Stepwise substitution of a minibinder against a bacterial WbqC-like protein

The target was a bacterial WbqC-like family protein.

Target sequence: MNTVVILQPSYIPWLGYFDQINKSDNFVFFNDVQYTRRDWRNRNKIKTLDDQEKYLTIPVNNKGNFFALIKDIQINYQDNWIASHLGIISDNYRKTPYFQEFYPILQKFFSQKFTYLSELNIEMIKTISDYLGIKHVKFHLSSNLNISPYKDPTEHLIKICQNLNASAYLTGDSAQSYLDHEQFKKTNINLLFHGYKHPEYKQQGNNFLSHLSIIDLIFNHGPESLKILSA

Starting binder sequence: MITYEYDASPEQKERAERLLKFFLKFQTNITGIDALRVNIDDEGDPILLLIYRYEDDGEEKQSFAIFDLDEDDDDLFL

A model of the two together, with the target as the first chain:
């Protein structure tokens, strides 16, 4: 069995992203597709002490380049966004059970600078995957796979899966609305839909907020986070 | 035109139409529109999904674009 997952690299993604990584044998960062304006690839949500969502957004250089590929988007360092993100994280999570364990990992990560947004996102996802104990997955970049020409997004995905000898392709449920199921039926590749059910977990504050960045789960549950997100 | 797959707010509807208008302004090689849907993605975020066809080097190809409908405004290309 060889399950392939293909997802765009995203900033500190939600729990379901890591459940998809954990359920794959080969995980592909889909970095050679267009970056759309205001795509969630450069931002994600955390929970504030007053039970509200707050976005952490990486500024990028994309003015006038509406159709740039994800791999080509550069981070804008004009504002000190690293200090802002670390400060907001500390202000809201410093009293959580695993702050002292996980926050230094984030500080060390941000001690280096990345030119490209996708590089930062990929390395952060790998760092978080390692913290979670996800060790069995091989990571790939779609841009490195030398995929032959394709006419539509479904064919693109199929060719990536074939390059990796996939027996199954696991994708998010929303893909049902835009994938060409008939193309997949003509292959040996079993098309699977994630069907992720977001867990409720003991979360700082009075009201549970779902679909936050994975770091909310990690600050609250540390080493137990993989068991919780995959239950 | 735009298919709304949930009960979108007036603001979300207005933003979807505005994003479509500007996308079509910037993407001049479009040869067809296969889908225009406002939906909730797997992360619970409201989006506009556009599936379109375009010409590249004499060949017609298909692609898609996804726009976040609740992004407050900072319209870098607008």
């Amino acid at each position: 069995m060889n399950t392939v997952v293909i997802l765009q690299p995203s900033y500190i993604p939600w729990l379901g992203y890591f459940d998809q990584i954990n359920k794959s044998d080969n995980f592909v960062f889909f970095n050679d597709v267009q970056y759309t304006r205001r795509d969630w690839r450069n931002r994600n949500k955390i929970k504030t002490l007053d039970d509200q969502e707050k976005y952490l957004t990486i500024p990028v250089n994309n003015k006038g380049n509406f159709f740039a590929l994800i791999k080509d988007i550069q981070i804008n360092y004009q504002d000190n966004w690293i200090a802002s993100h670390l400060g907001i994280i500390s202000d809201n999570y410093r009293k959580t059970p695993y702050f002292q364990e996980f926050y230094p990992i984030l500080q060390k990560f941000f001690s280096q600078k990345f030119t490209y947004l996708s590089e930062l996102n990929i390395e952060m996802i790998k760092t978080i995957s390692d913290y979670l104990g996800i060790k069995h997955v091989k990571f790939h970049l779609s841009s490195n796979l030398n995929i032959s020409p394709y006419k539509d997004p479904t064919e693109h995905l199929i060719k990536i899966c074939q390059n990796l000898n996939a027996s199954a392709y696991l994708t998010g449920d929303s893909a049902q609305s835009y994938l060409d199921h008939e193309q997949f039926k003509k292959t040996n590749i079993n098309l699977l839909f994630h069907g992720y059910k977001h867990p409720e977990y003991k979360q700082q504050g009075n009201n549970f907020l779902s679909h936050l960045s994975i770091i909310d789960l990690i600050f609250n549950h540390g080493p137990e986070s993989l068991k919780i997100l995959s239950a | 035109m735009i298919t709304y797959e949930y009960d979108a707010s007036p603001e979300q509807k207005e933003r979807a139409e505005r994003l479509l208008k500007f996308f079509l302004k910037f993407q001049t090689n479009i040869t067809g529109i296969d889908a225009l849907r406002v939906n909730i993605d797997d992360e619970g975020d409201p989006i506009l999904l556009l599936i379109y066809r375009y010409e590249d080097d004499g060949e017609e190809k298909q692609s898609f674009a996804i726009f976040d409908l609740d992004e407050d405004d900072d319209d870098l290309f607008l």

No binding was measured, and every structure and outcome described here is a computed prediction.

Step 1 introduced D75Q/F77L into the starting binder, which served as the parent sequence, the best design so far. Binder D75 had formed a salt bridge with target R38, while F77 had no consistent partner. The variant was predicted to keep its affinity and was not adopted. Q75 lay against target R37 and made a backbone hydrogen bond with it, and L77 grazed the same arginine. These contacts may have offset the loss of the bridge to R38 and of another between binder D45 and target K45.

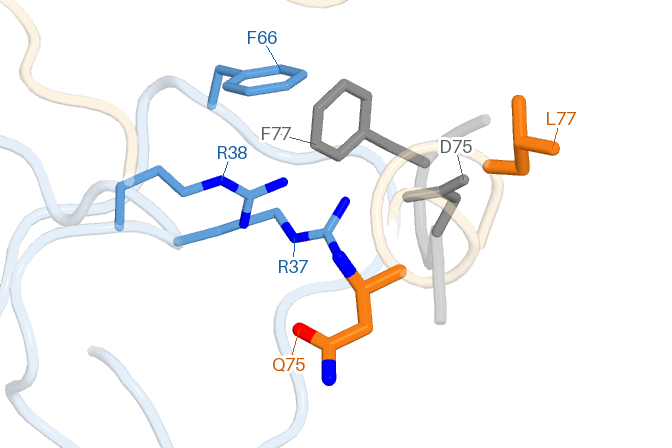
D75Q/F77L near target R37, R38 and F66, with old side chains gray, new ones orange and target residues blue. Each close-up shows one of several predicted models, with close polar atoms joined by dashes; the text counts only contacts that most of the models share.

Step 2 combined E43N/Q62D/S63R/E71Y. Binder E43 had hydrogen-bonded to target W14, Q62 had paired its backbone with target K151 beside D152 and P153, S63 had grazed P153, and E71 had rested on target R38. Relative to the parent sequence, this was predicted to be a far poorer binder, and it was discarded. No reliable bound arrangement emerged. Placing an acid near target D152 and an arginine near the target's basic residues may have caused repulsion, but no substitution could be blamed individually.

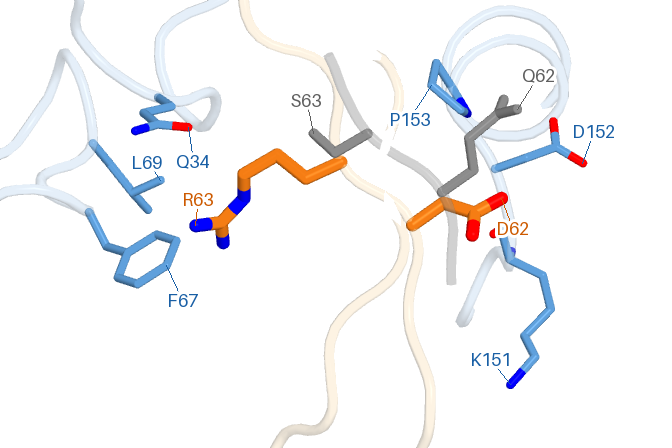
Q62D/S63R with target Q34, F67, K151, D152 and P153.

Step 3 tested E43Y/D68I/E71F/L76Y. Besides the contacts of binder E43 with target W14 and E71 with target R38, the parent had a salt bridge from D68 to target R43 and light contact from L76 to target R37, R38 and N62. With this variant, binding was expected to stay level, so the parent was retained. Y43 lay against target W14 and W40, I68 and F71 both covered target R38 through W40, and Y76 met target R37. The added nonpolar contact apparently only compensated for losses that included the D68 and D45 salt bridges.

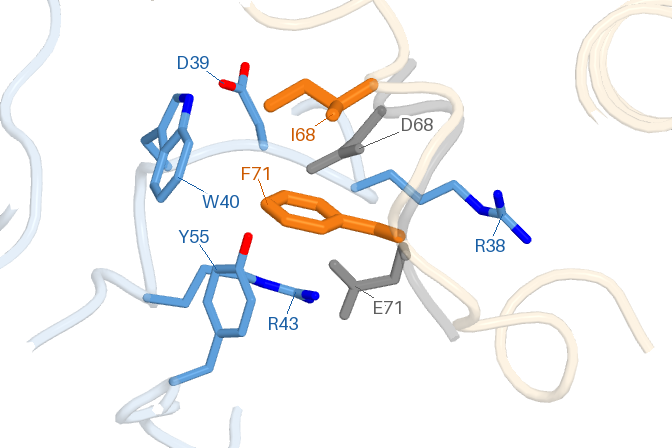
E71F/D68I with target R38, D39, W40, R43 and Y55.

Step 4 made F23N/D45H/L49F/F77W. Binder F23 had rested against target F67 and L49 against target Y178, D45 had paired with target K45, and F77 had been largely free. The variant was predicted to lose affinity and was dropped. It could not be placed on the target with confidence. Replacing F23 with a small polar residue plausibly removed useful aromatic contact, although the other substitutions may also have contributed.

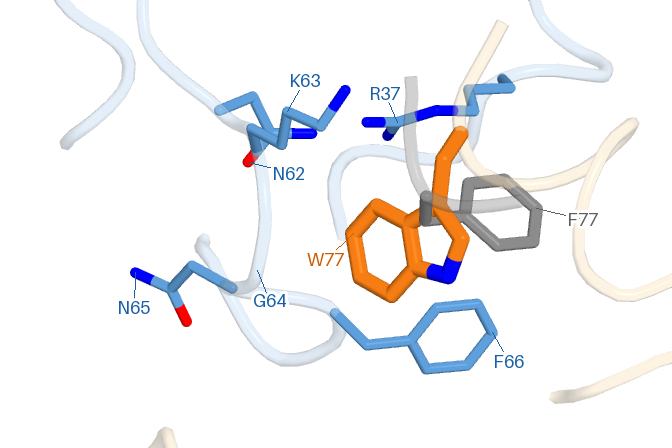
F77W with target R37 and N62 through F66.

Step 5 examined L76I alone, at a binder loop position that had only brushed target R37, R38 and N62. It was predicted to give a binder equivalent to the parent sequence, which was kept. I76 sat against target R37 and made a backbone hydrogen bond with it, but this closer approach by a similarly hydrophobic residue brought no evident benefit.

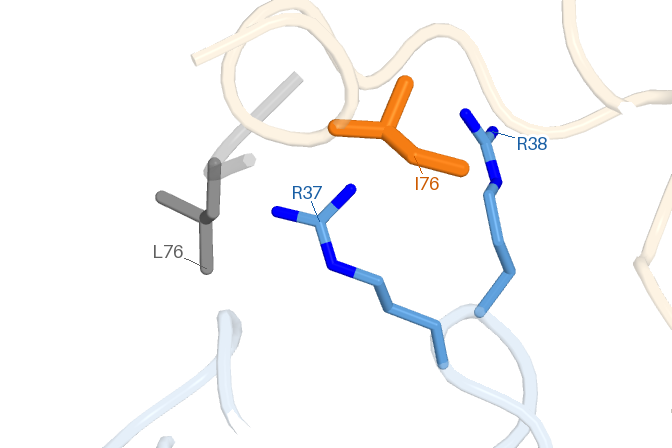
L76I near target R37 and R38, with the old binder superimposed on the new pose.

Step 6 introduced F26K/D41S/D45N/F64Y. Binder F26 had contacted target F67, D41 had skimmed target W40, D45 had bridged to target K45, and F64 had lain against target P153 and Y178. Binding was expected to increase, and this variant became the parent sequence. K26, S41 and Y64 preserved their predecessors' contacts, N45 settled against target W40, and binder K61 reached target K151, while binder E43 lost its hydrogen bond to W14. Neutral side chains may suit the surroundings of W40 better than aspartates, though the gain belonged to the group as a whole.

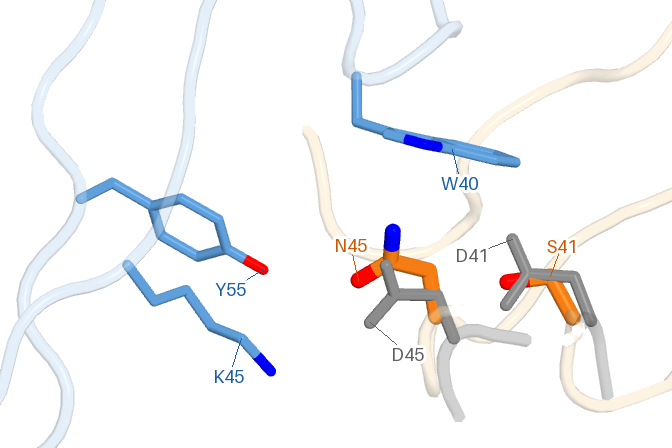
D45N/D41S with target W40, K45 and Y55.

Step 7 tested L19F/Q62M. Binder L19 had just reached target R38, and Q62 had contacted target D152 and P153 while pairing with the K151 backbone. The variant was predicted to retain its affinity and was not carried forward. F19 rested on R38, and M62 kept the D152 contact and the backbone bond. Because that bond uses main-chain atoms, it probably did not require glutamine.

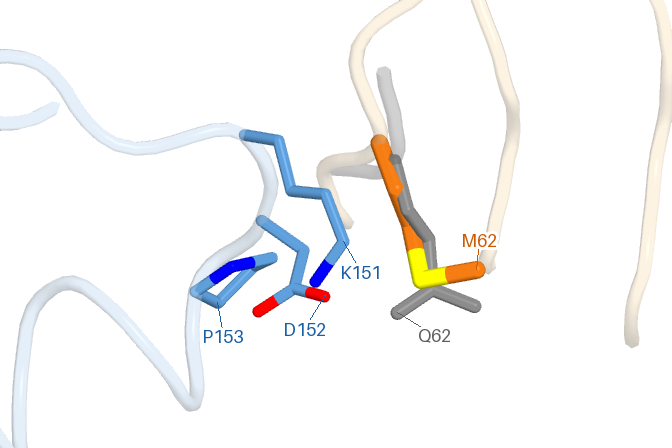
Q62M with target K151, D152 and P153.

Step 8 made the single substitution S63D in the binder's third strand, where serine had only grazed target P153. Relative to the parent sequence, S63D was predicted to make a better binder, and it was adopted. D63 formed a salt bridge with target R37. Along the same strand, Y64 gained contact with target R38, A65 met R37, and I66 paired its backbone with R37. The carboxylate probably drew the strand against this arginine-rich stretch, outweighing lost contacts such as that of binder Q27 with target F67.

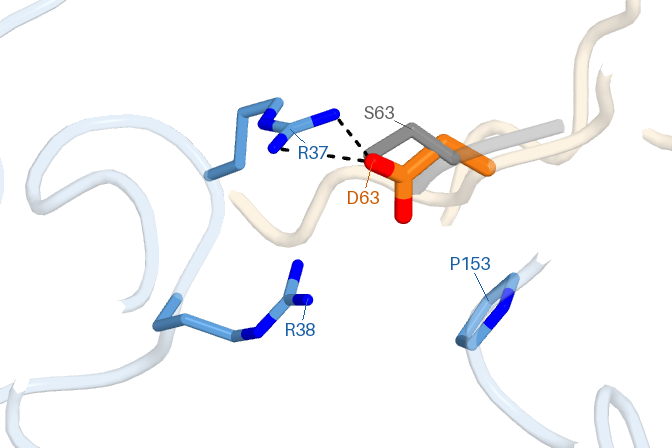
S63D with target R37, R38 and P153.

Step 9 introduced D63N/Y64S. Binder D63 had held the bridge to target R37, while Y64 had contacted target R38, P153 and Y178. Binding was expected to decrease, and the variant was rejected. The binder shifted, N63 and S64 made only glancing contacts, and binder A65 and I66 lost their hold on R37. Removing both the charge and a large side chain apparently loosened the strand, although the two effects could not be separated.

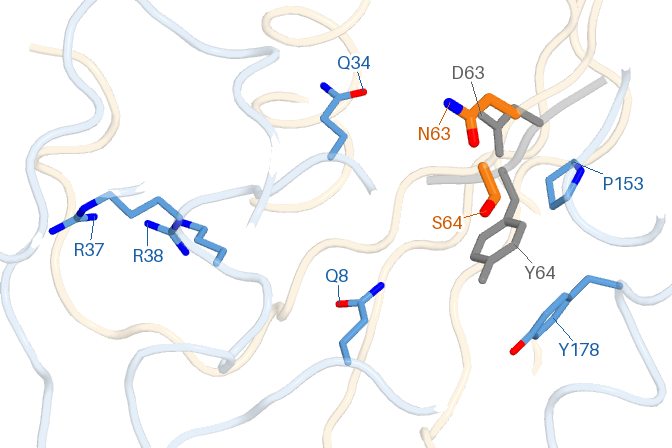
Y64S/D63N with target Q34, R37, R38, P153 and Y178.

Step 10 tested K61Y/E71D. Binder K61 had lain against target K151, and E71 had formed a salt bridge with target R43. The variant was predicted to gain affinity and became the parent sequence. Y61 stayed against K151, which now also formed a salt bridge with binder E59. D71 touched R43 without bridging to it, and binder D63 lost its bridge to target R37. Removing a positive charge beside K151 was a plausible source of the gain, but neither substitution was tested alone.

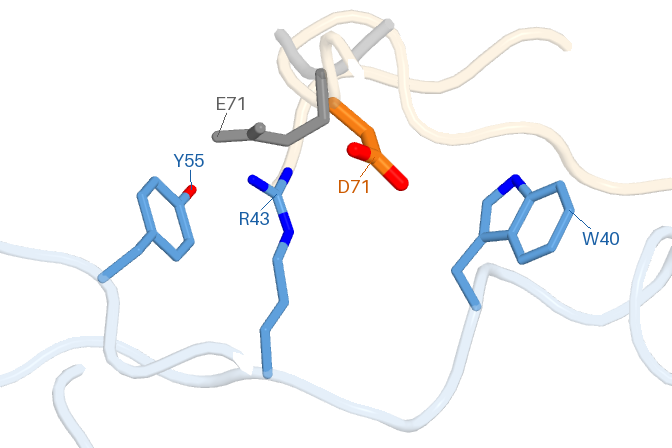
E71D with target W40, R43 and Y55.

Step 11 made R37K/D74E. The binder's own R37 had only skimmed target S177, and D74 had no persistent contact. The pair was predicted to yield a binder equivalent to the parent sequence, which remained in place. K37 and E74 were just as peripheral, as might be expected when charge is conserved at the edge of an interface.

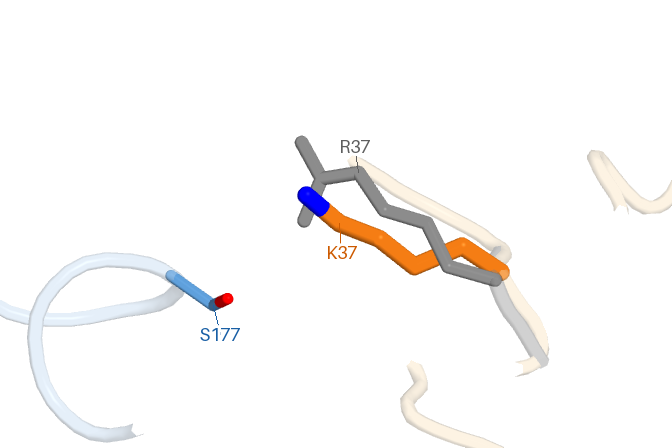
Binder R37K beside target S177.

Step 12 combined F23W/I66S. Binder F23 had rested against target R37 and F66, and I66 had contacted target D39 and paired with the backbones of R37 and D39. Binding was expected to fall, so the variant was set aside. W23 only brushed target F67, and S66 only brushed target T36. Tryptophan may have been too bulky for its site, and serine, which favors strands less than isoleucine does, may have weakened the backbone pairing.

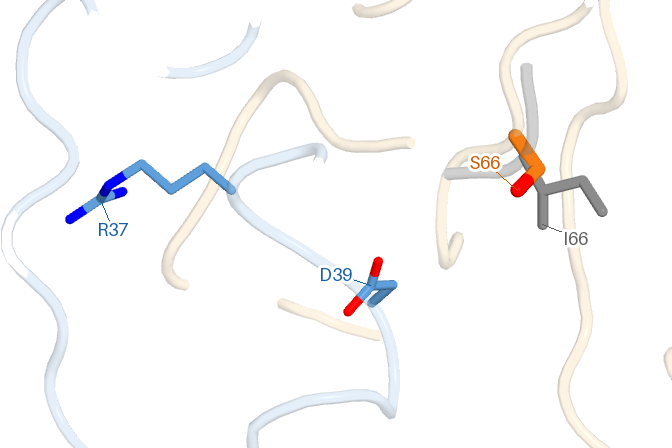
I66S with target R37 and D39.

Step 13 introduced D42M/Y52F. Binder D42 had sat against target G172 through S174, hydrogen-bonding to the backbones of D173 and S174 and to the serine itself. Y52 had hydrogen-bonded to target R37. The variant was predicted to suffer a large loss of affinity and was discarded. M42 lay against target W14 and D173 with a backbone bond to H211, while F52 touched R37 without a hydrogen bond. Both substitutions removed polar groups. The aspartate's network, which methionine cannot reproduce, seemed the likelier main loss.

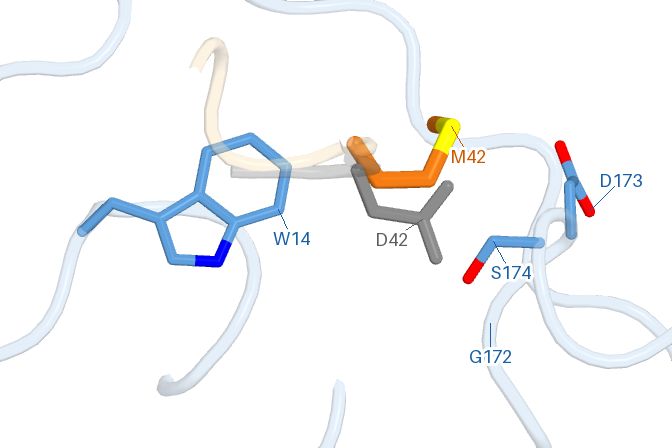
D42M with target W14, G172, D173 and S174.

Step 14 returned to L76I, in a parent where binder L76 now lay against target W40. The substitution was predicted to give an equivalent binder and was not retained. I76 left W40 and merely grazed target N62, suggesting that this loop contact contributed little.

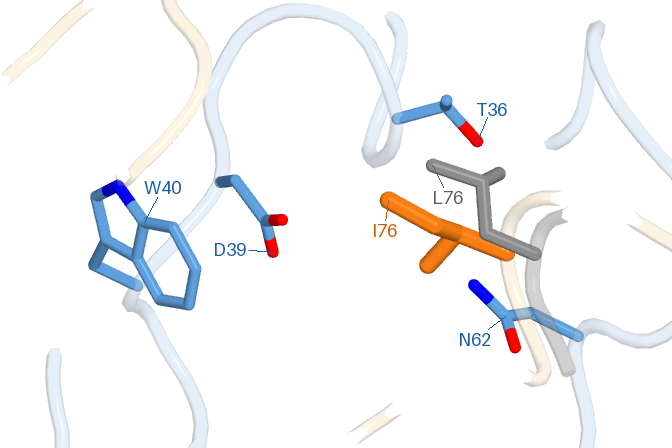
L76I with target T36, D39, W40 and N62.

Step 15 tested F23L/Q27E/L49V/F67I. Binder F23 had contacted target R37 and F66, and Q27 had hydrogen-bonded to R37. L49 had skimmed target S177 and Y178, and the binder's F67 had skimmed target T36. Binding was expected to drop sharply relative to the parent sequence, which was kept. The binder moved: L23 and E27 touched target F66 but not R37, V49 met Y178, and I67 had no stable partner. Binder F22 and K26 left F66, and binder R15 came close to the like-charged target R38. Smaller hydrophobic residues may have failed to support the original arrangement.

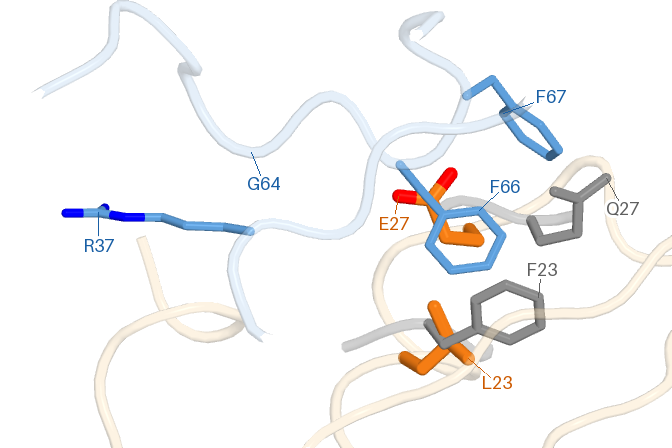
Q27E/F23L with target R37, G64, F66 and F67.

Step 16 made Q27N/R37K. Binder Q27 had hydrogen-bonded to target R37, whereas binder R37 had lightly touched target S177. The variant was predicted to keep its affinity, and the parent was unchanged. The shorter N27 lost the bond and brushed target F66 and F67, while K37 stayed near S177. The Q27 hydrogen bond therefore appeared dispensable.

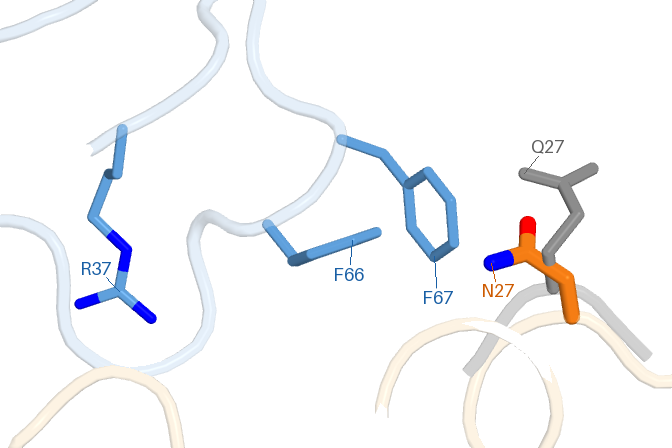
Q27N with target R37, F66 and F67.

Step 17 introduced V38I/I40E at binder positions in the first strand that had no lasting target contact. The result was predicted to bind about as well as the parent sequence and was not adopted. Neither new residue engaged the target, which probably explained why even an added charge was tolerated.

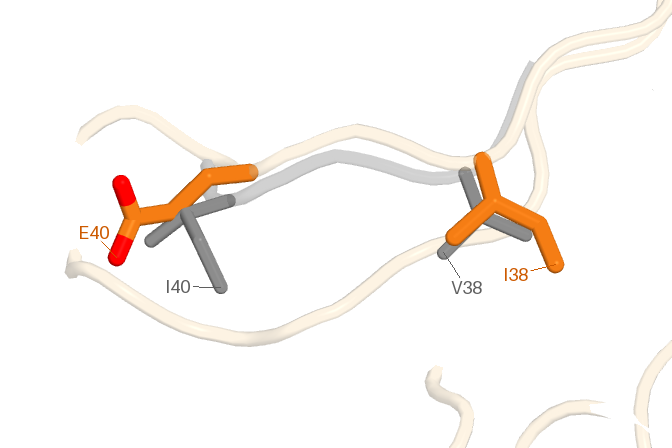
I40E/V38I, with no target residue near enough to be drawn.

Step 18 tested E59D/Y64M. Binder E59 had bridged to target K151, and Y64 had contacted target R38, P153 and Y178. Binding was expected to stay level, and the parent was retained. D59 preserved the salt bridge, M64 kept the Y178 contact and a backbone bond with R38, and binder D63 regained its bridge to target R37. Position 64 thus seemed to accept a large nonaromatic side chain.

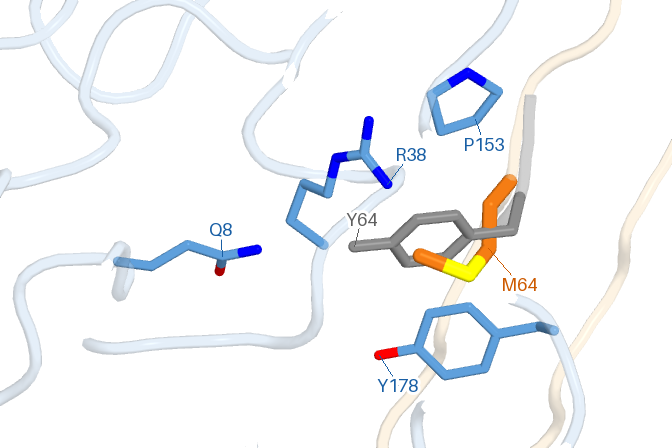
Y64M with target Q8, R38, P153 and Y178.

The best design came from step 10 and carried F26K/D41S/D45N/K61Y/S63D/F64Y/E71D. It was predicted to bind far better than the starting binder, with a confidently modelled interface.

Final binder sequence: MITYEYDASPEQKERAERLLKFFLKKQTNITGIDALRVNISDEGNPILLLIYRYEDDGEEYQDYAIFDLDDDDDDLFL

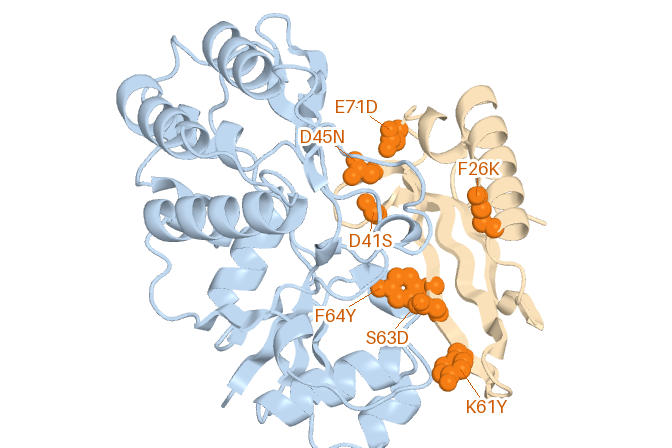
The final complex, with the target pale blue, the binder pale orange and side chains that differ from the start as orange spheres.

The predictions favored a binder whose third strand lay along target R37 through D39. Aspartate at binder position 63 was the only substitution to improve predicted binding on its own, and it bridged to target R38 in the final model. Beside it, position 64 suited a large side chain against target Y178, and I66 supplied backbone pairing. Near target K151, the favored arrangement was an acid at 59, tyrosine rather than lysine at 61 and a backbone hydrogen bond from 62. Elsewhere, the models favored keeping binder D42 against target G172 through S174, Y52 bonded to target R37, and F23 against target R37 and F66.

Replacing F23 or D42, removing the hydroxyl of Y52, placing serine at 64 or 66, and putting arginine or asparagine at 63 all accompanied predicted losses. These changes seemed best avoided, although each was tested only in combination. The substitutions tried at binder positions 37, 38, 40 and 74 through 76 left predicted binding essentially unchanged.